Mutating a nanobody against a bacterial HPt domain-containing protein

The starting design was a 125-residue nanobody (VHH) directed at a bacterial HPt domain-containing protein. All structures and binding effects described here came from computation, not experiment.

Target: MTTPIPVVIDQDLEDIVPGYLENRQKDIKDLNKALEEGDFQTASVLGHRMKGSGAGYGFDEITEIGKTIELAAKASDSSAIAEGVSRLVDYLERVEISYE

Starting nanobody: QVQLVESGGGSVQAGGSLRLSCAASGRTVSDFDIAWFRQAPGKERENVAVIYADGDSTYYAESVKGRFTISRDNAKNTVYLQMNSLKPEDTAVYYCAAFGYSYDGGEPKGFERYWGQGTQVTVSS

Predicted starting complex, target first:
């Protein structure tokens, strides 16, 4: 049993948050493919994008995961990238959004 | 700072087309999710379309799907809204908005919203 992660987001963003999170699900798929292929450049780009966007929506953890993945990719550390992907999967399963 | 300037509005008969432009200055549009909103008189502002910074994924309100297309031209630092098969109910002031952060040295500073001044679209029957 997992503990929900509450996130409160500005109600003006309600229409655009689902698409944003859907893009993070695509990132999981792309990161897993990058790991399989040893494509650290793609992992670095995806990590950078998550770092640059997460906190703006209220998803501070996505920013932290992005930082981790970007640094791991620059170090060619596939184990650390995989750990970051696992954190992202877990976060997206647990986040519960309310709008104010 | 980011400044957004909309253009391309005007009057058109139903069934016609218009292309709106949202020109950004100060920062690159590729760092933001860019949305078009519209507000008709006496109604609440509503989101029409979004282009997301990551990979150019898009979202469209159901009322405009198949008729409107949002796109981004990074070389011109501009986002477009192509509006086809216009209907009188599309009459509104259209606003472009950017969502994201200002950066300082690659670190996000916090969530920011930037709005343009709006451009009027009038569709006559």
């Amino acid at each position: 049993m997992t503990t929900p992660i509450p996130v409160v987001i500005d109600q003006d963003l309600e229409d655009i948050v689902p698409g944003y999170l859907e893009n993070r699900q695509k990132d999981i798929k792309d990161l897993n493919k990058a790991l399989e292929e040893g494509d650290f450049q793609t992992a670095s780009v995806l990590g950078h994008r998550m770092k640059g966007s997460g906190a703006g929506y209220g998803f501070d953890e996505i920013t932290e995961i992005g930082k981790t993945i970007e640094l791991a990719a620059k170090a060619s550390d596939s184990s650390a990238i995989a750990e970051g992907v696992s954190r992202l999967v877990d976060y997206l399963e647990r986040v519960e959004i309310s709008y104010e | 700072q980011v400044q957004l300037v909309e253009s391309g509005g005007g009057s058109v008969q139903a069934g016609g087309s218009l292309r709106l432009s949202c020109a950004a200055s100060g920062r690159t549009v590729s760092d933001f999710d860019i949305a078009w909103f519209r507000q008709a008189p006496g109604k609440e502002r509503e989101n029409v379309a979004v282009i997301y910074a990551d990979g150019d994924s898009t979202y469209y309100a159901e009322s405009v799907k198949g008729r409107f297309t949002i796109s981004r031209d990074n070389a011109k630092n501009t986002v477009y809204l192509q509006m086809n098969s216009l209907k009188p109910e599309d009459t509104a002031v259209y606003y472009c908005a950017a969502f994201g952060y200002s950066y300082d040295g690659g670190e996000p500073k916090g969530f920011e919203r930037y709005w343009g001044q709006g451009t009027q679209v009038t569709v006559s029957s």

Residues are numbered sequentially along each chain, not by an antibody scheme. The nanobody sat against a mostly helical surface. In its CDR3, Phe99, Tyr101 and Phe111 covered target Leu13, Ile16 and the stretch from Gly52 to Gly56, while Arg113 paired with target Asp10 and Asp12. In CDR2, Val50 and Tyr52 met target Ile16, and Ser57 reached target Asn23. Asp33 of CDR1 hydrogen-bonded to target Tyr57.

1. F99G/Y101P/F111Y changed the CDR3 rings that lay on target Leu13 and Ile16 (Phe99), Gly52, Ser53 and Gly56 (Tyr101), and Leu13 and Gly56 (Phe111). The modelled interface deteriorated. No reliable pose emerged, perhaps because glycine and proline removed much of the aromatic cover, though the mutations were not separated.

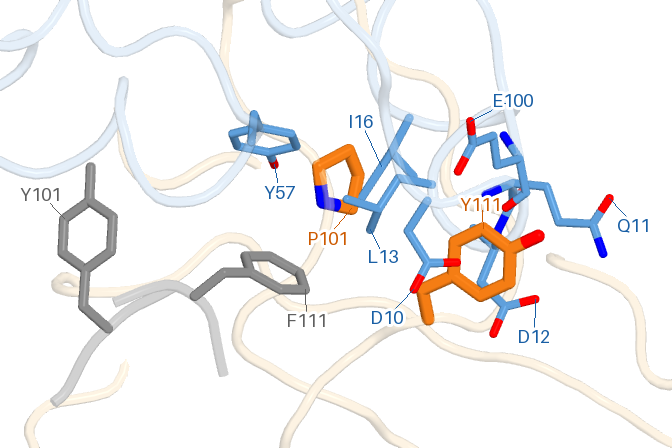
Y101P and F111Y overlaid on the earlier pose near target Leu13, Ile16 and Tyr57, with old side chains gray, new ones orange and target residues blue. Here and below, any dashes link polar atoms that lie close in one sampled model; the text counts only contacts that most of the models share.

2. D54N/G55I/R113Q altered Asp54, salt-bridged to target Arg24 but close to the like charge of Asp27; Gly55, which had no steady contact; and Arg113, the partner of target Asp10 and Asp12. Binding was predicted to weaken. The variant could not be placed with confidence, plausibly because the salt-bridging charges were gone or isoleucine strained CDR2.

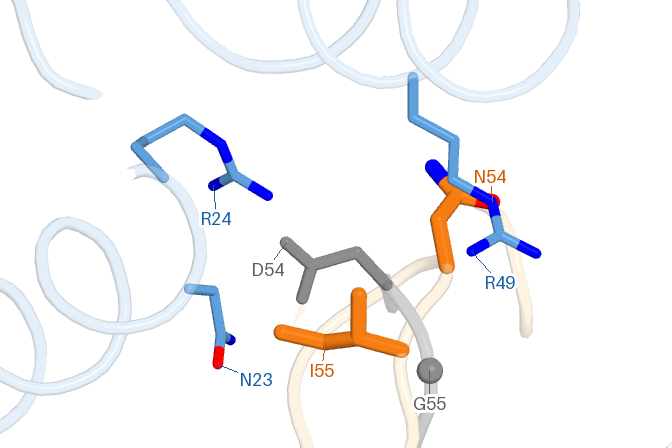
D54N and G55I overlaid on the earlier pose, with target Asn23, Arg24 and Arg49.

3. F99Y added a hydroxyl to the CDR3 ring resting on target Leu13 and Ile16. The modelled interface improved, and this became the working design. Tyr99 kept both contacts, while new hydrogen bonds joined the binder's Asp54 backbone to target Arg49, and Arg113 to the target Asp12 backbone. The benefit may have come from a subtle reseating.

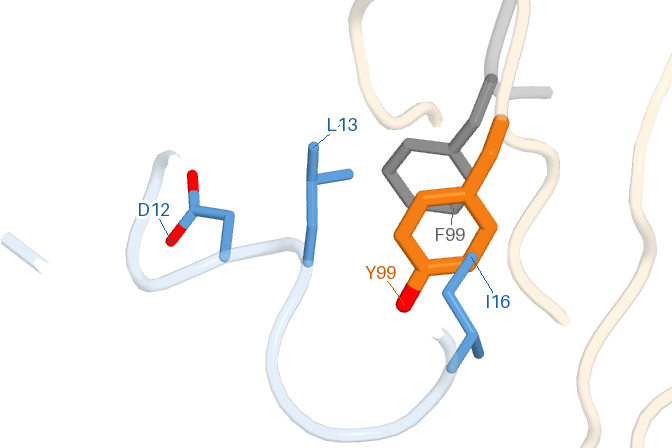
F99Y beside target Asp12, Leu13 and Ile16.

4. Y52W enlarged the CDR2 residue that lay against target Ile16, Gly19 and Tyr20 and hydrogen-bonded to the Ile16 backbone. The mutation was predicted to weaken binding. Trp52 retained Gly19 and Tyr20 and hydrogen-bonded to target Tyr57, but let go of Ile16, while binder Phe111 lost Tyr57. Tyrosine's size and hydroxyl apparently suited this spot better.

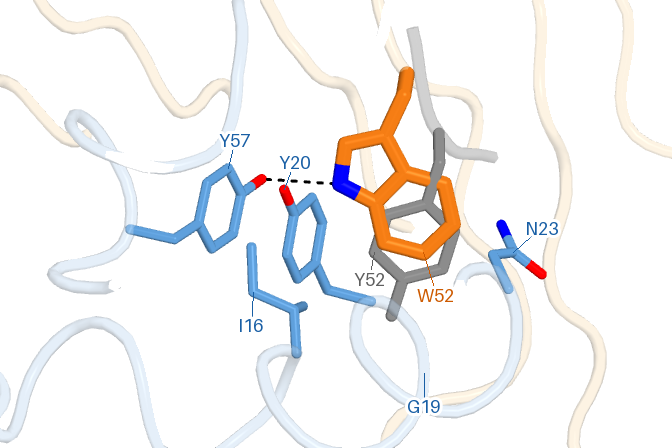
Y52W among target Ile16, Gly19, Tyr20 and Tyr57.

5. R113Y replaced the CDR3 arginine that held target Asp12 through a salt bridge and a hydrogen bond to its backbone. The modelled interface deteriorated sharply. No dependable pose remained, suggesting that a neutral ring could not substitute for a positive charge at this acidic patch.

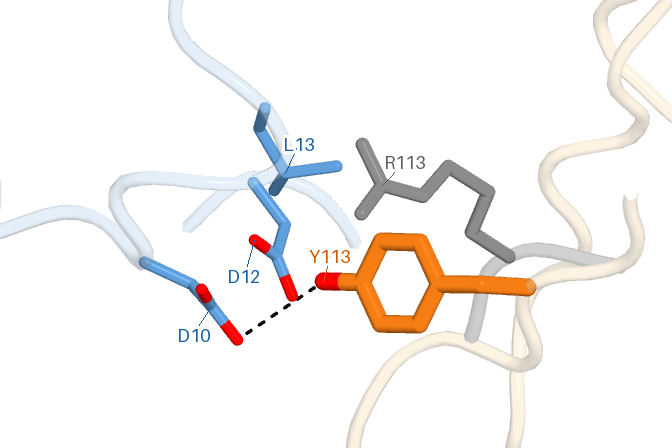
R113Y with target Asp10, Asp12 and Leu13.

6. Y52F/S57A/Y99N removed the hydroxyls from Tyr52, bonded to the target Ile16 backbone, and Ser57, bonded to target Asn23, and shrank Tyr99 over target Leu13 and Ile16. Predicted binding was much weaker. The placement became uncertain; lost hydrogen bonds and lost hydrophobic cover could both have contributed.

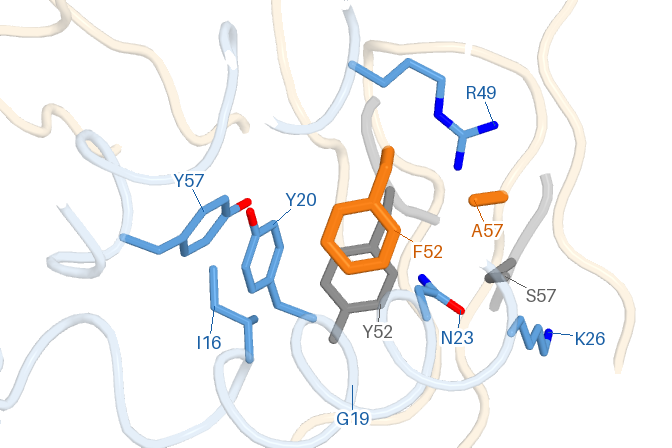
Y52F and S57A near target Ile16, Tyr20 and Asn23.

7. E107I exchanged an acidic CDR3 residue with no steady target contact for a hydrophobic one. The modelled interface improved greatly, and the mutation joined the working design. Ile107 made no steady contact either. However, binder Tyr101 gained target Leu13 and Tyr57, Asp33 gained Ile16, and Phe111 left Gly56 and Tyr57. The effect was presumably indirect, through loop shape or the removal of a negative charge.

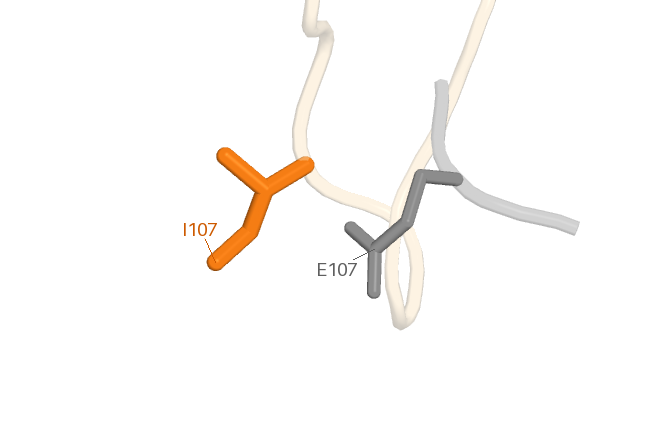
E107I with the old binder overlaid on the new pose and no target residue near enough to draw.

8. R113P put proline in place of the arginine paired with target Asp12. Binding was predicted to weaken. Pro113 made no steady contact and the nanobody shifted: its framework Arg45 took up a salt bridge with Asp12, but Tyr52 lost a hydrogen bond to the target Tyr20 backbone. As in round 5, the missing charge at 113 was a likely cause.

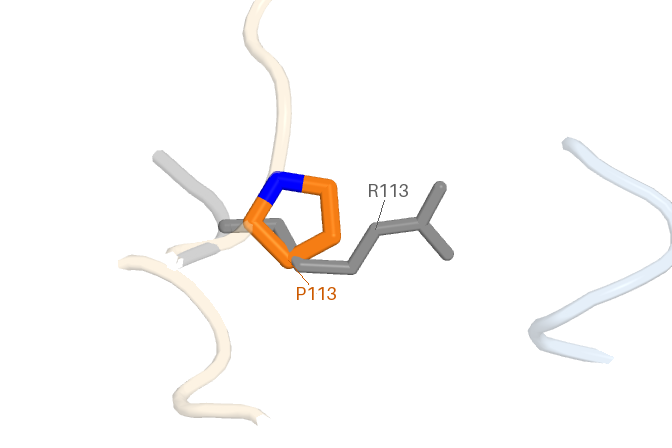
R113P with the old binder overlaid on the new pose and no target residue within drawing range.

9. A35F/S57Y/Y101R changed CDR1 Ala35, which grazed target Ile16; Ser57, bonded to target Asn23; and Tyr101, spread over target Leu13, Gly56 and Tyr57. A large deterioration of the modelled interface followed. In a shifted pose, Phe35 reached Ile16 and binder Tyr57 hydrogen-bonded to target Asp27 and Asp30. Yet Arg101 found no steady partner, and binder Asp33, Val50 and Tyr52 all lost Ile16. The new contacts seemingly could not repay the disruption of the hydrophobic center.

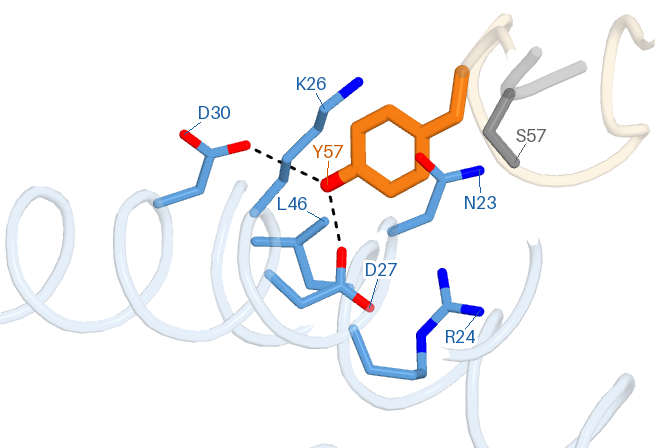
S57Y alongside target Asn23, Lys26, Asp27 and Asp30.

10. D54Q/Y101F/F111M altered Asp54, salt-bridged to target Arg24; Tyr101, on target Leu13, Gly56 and Tyr57; and Phe111, on target Asp10, Asp12 and Leu13. The set was predicted to strengthen binding and was carried forward. Gln54 leaned on target Arg49, Phe101 kept the tyrosine's contacts, and Met111 stayed on Asp12 and Leu13. Binder Tyr52 gained target Tyr57, while Asp33 lost Ile16. The hydrophobic patch may have fitted more comfortably, but no single mutation could be credited.

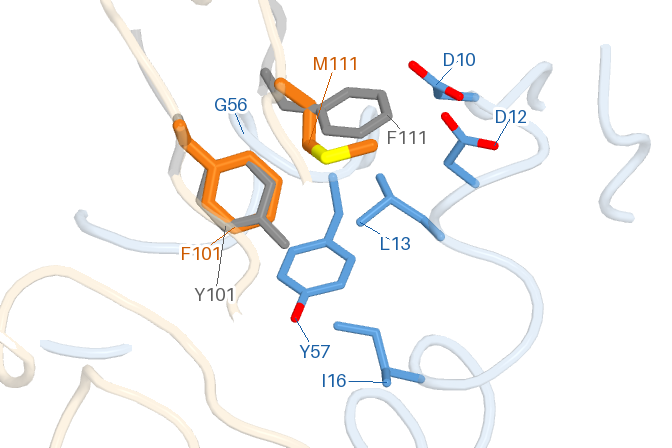
Y101F and F111M around target Asp12, Leu13, Gly56 and Tyr57.

11. D56G removed a CDR2 side chain that had no steady target contact. The modelled interface was essentially unchanged, and the working design kept Asp56. Gly56 of the binder also stayed clear of the target, and although Tyr52 lost target Tyr57, this cost little.

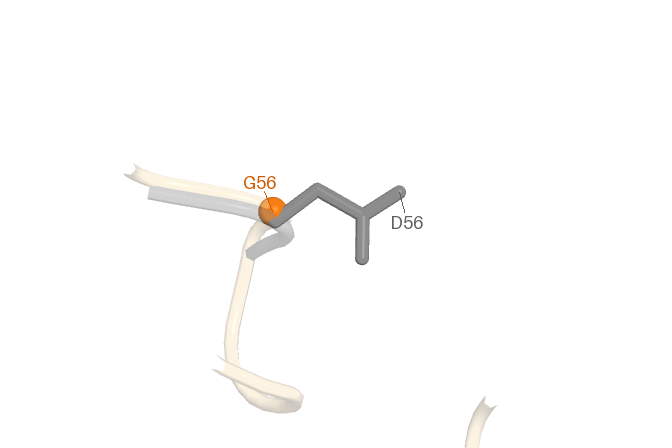
D56G, with no target residue close enough to show.

12. V50I/M111F/E112K enlarged Val50, on target Ile16, restored phenylalanine in place of Met111, on target Asp12 and Leu13, and reversed the charge of noncontacting Glu112. Predicted binding weakened. Ile50 kept Ile16 and Lys112 found no partner. Phe111 left Asp12 to lie on target Leu13, Gly56 and Tyr57, with a backbone hydrogen bond to Gly56, while binder Tyr52 lost Tyr57. These contacts did not clearly explain the decline.

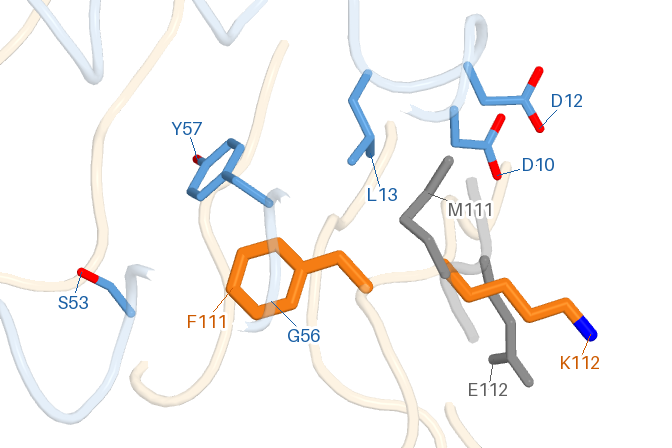
M111F and E112K with target Asp12, Leu13, Gly56 and Tyr57.

13. D56G/S57P/D104E changed Ser57, hydrogen-bonded to target Asn23, along with Asp56 and Asp104, neither in steady contact. The modelled interface deteriorated severely. Pro57 touched target Asn23 and Lys26 and bonded to Asn23 through its backbone, Gly56 brushed target Asn23 and Arg49, and Glu104 remained free. Since D56G alone was neutral, suspicion fell on proline's rigidity and missing hydroxyl, though D104E was not excluded.

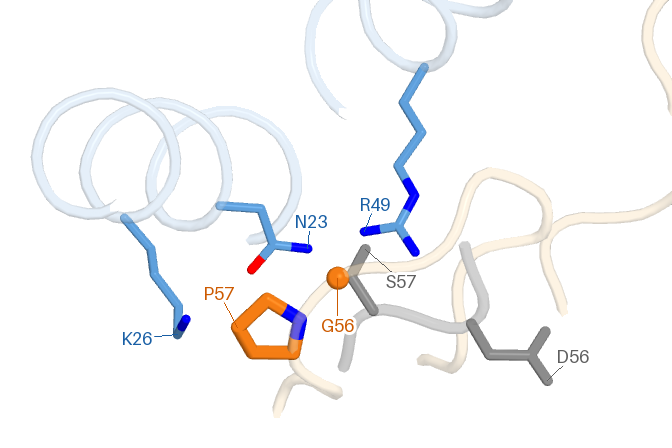
S57P and D56G near target Asn23, Lys26 and Arg49.

14. D56G/M111F/R113P combined removal of the noncontacting Asp56 with replacement of Met111, on target Asp12 and Leu13, and Arg113, paired with Asp12. This was predicted to weaken binding greatly. The pose moved, Phe111 only skimmed target Ala55 and Gly56, and Pro113 had no steady partner. Releasing Asp12 from these residues probably contributed, consistent with round 8.

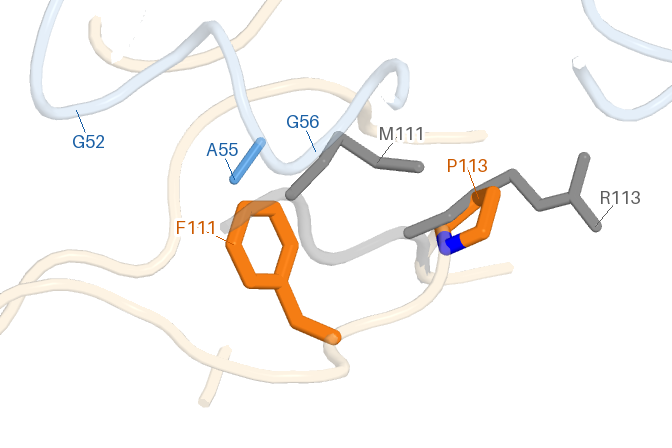
M111F and R113P, with the old binder overlaid on the new pose, beside target Gly52, Ala55 and Gly56.

15. Y59N/Y103F/P108G changed CDR2 Tyr59, against target Gly19 and Glu22; CDR3 Tyr103, which grazed target Gly52; and Pro108, on target Ala55 and Gly56. The modelled interface deteriorated markedly. The nanobody shifted, leaving Asn59 only lightly on target Asp15, Gly108 lightly on Ala55 and Phe103 without steady contact. Smaller side chains and a looser CDR3 may have removed support at the edges.

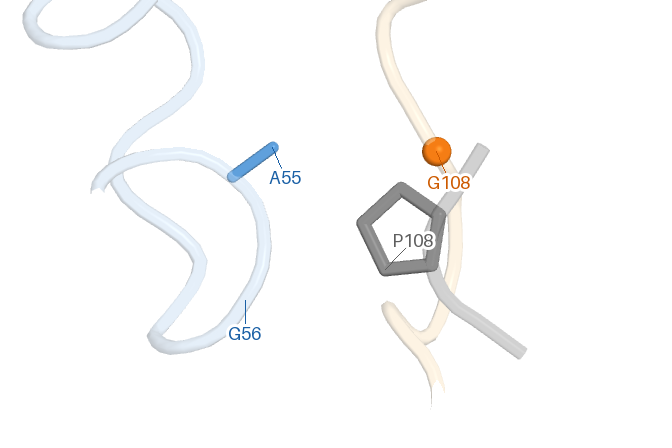
P108G next to target Ala55 and Gly56.

16. T58H replaced a CDR2 threonine that only brushed target Asn23. Predicted binding fell steeply. His58 made no steady contact, and so small a contact change did not explain the result.

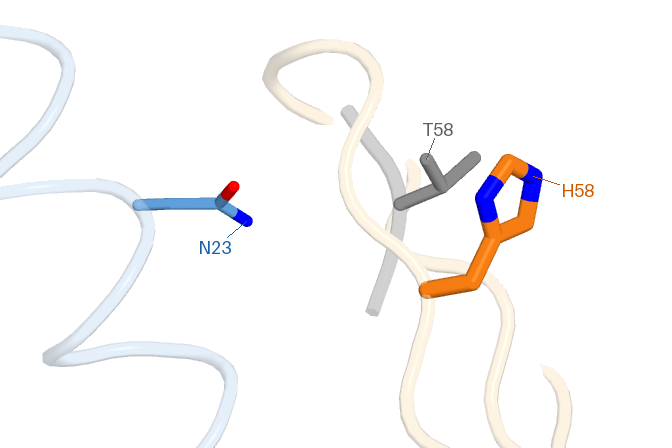
T58H near target Asn23.

The best design was that of round 10, carrying D54Q/F99Y/Y101F/E107I/F111M. Its interface was confidently modelled, and it was predicted to bind much more strongly than the start.

Final nanobody: QVQLVESGGGSVQAGGSLRLSCAASGRTVSDFDIAWFRQAPGKERENVAVIYAQGDSTYYAESVKGRFTISRDNAKNTVYLQMNSLKPEDTAVYYCAAYGFSYDGGIPKGMERYWGQGTQVTVSS

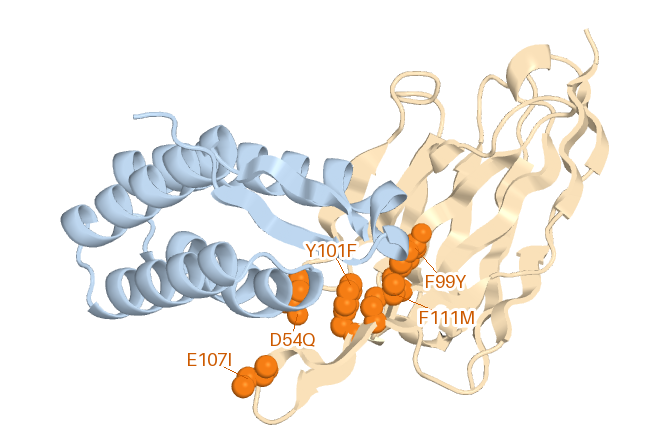
The final complex, with the target pale blue, the nanobody pale orange and side chains differing from the start as orange spheres.

The predictions favored a binder that covers target Leu13, Ile16, Gly56 and Tyr57 with hydrophobic side chains: rings at 99 (tyrosine over phenylalanine) and 101, supported by Val50, Pro108 and Met111. Around that center, they favored Arg113 against target Asp12, Tyr52 hydrogen-bonded to the backbone of target Ile16 and Tyr20, and a small hydroxyl at 57 facing target Asn23. Asp33, Phe37, Gln54 and Tyr59 completed the interface, and Ile107 helped without steady contact. The preferences at 50, 54, 57, 59, 101, 108 and 111 rested only on combined mutations. The predictions argued against losing the charge at 113, tryptophan at 52, histidine at 58, and sets of mutations that stripped the rings from 99 or 101.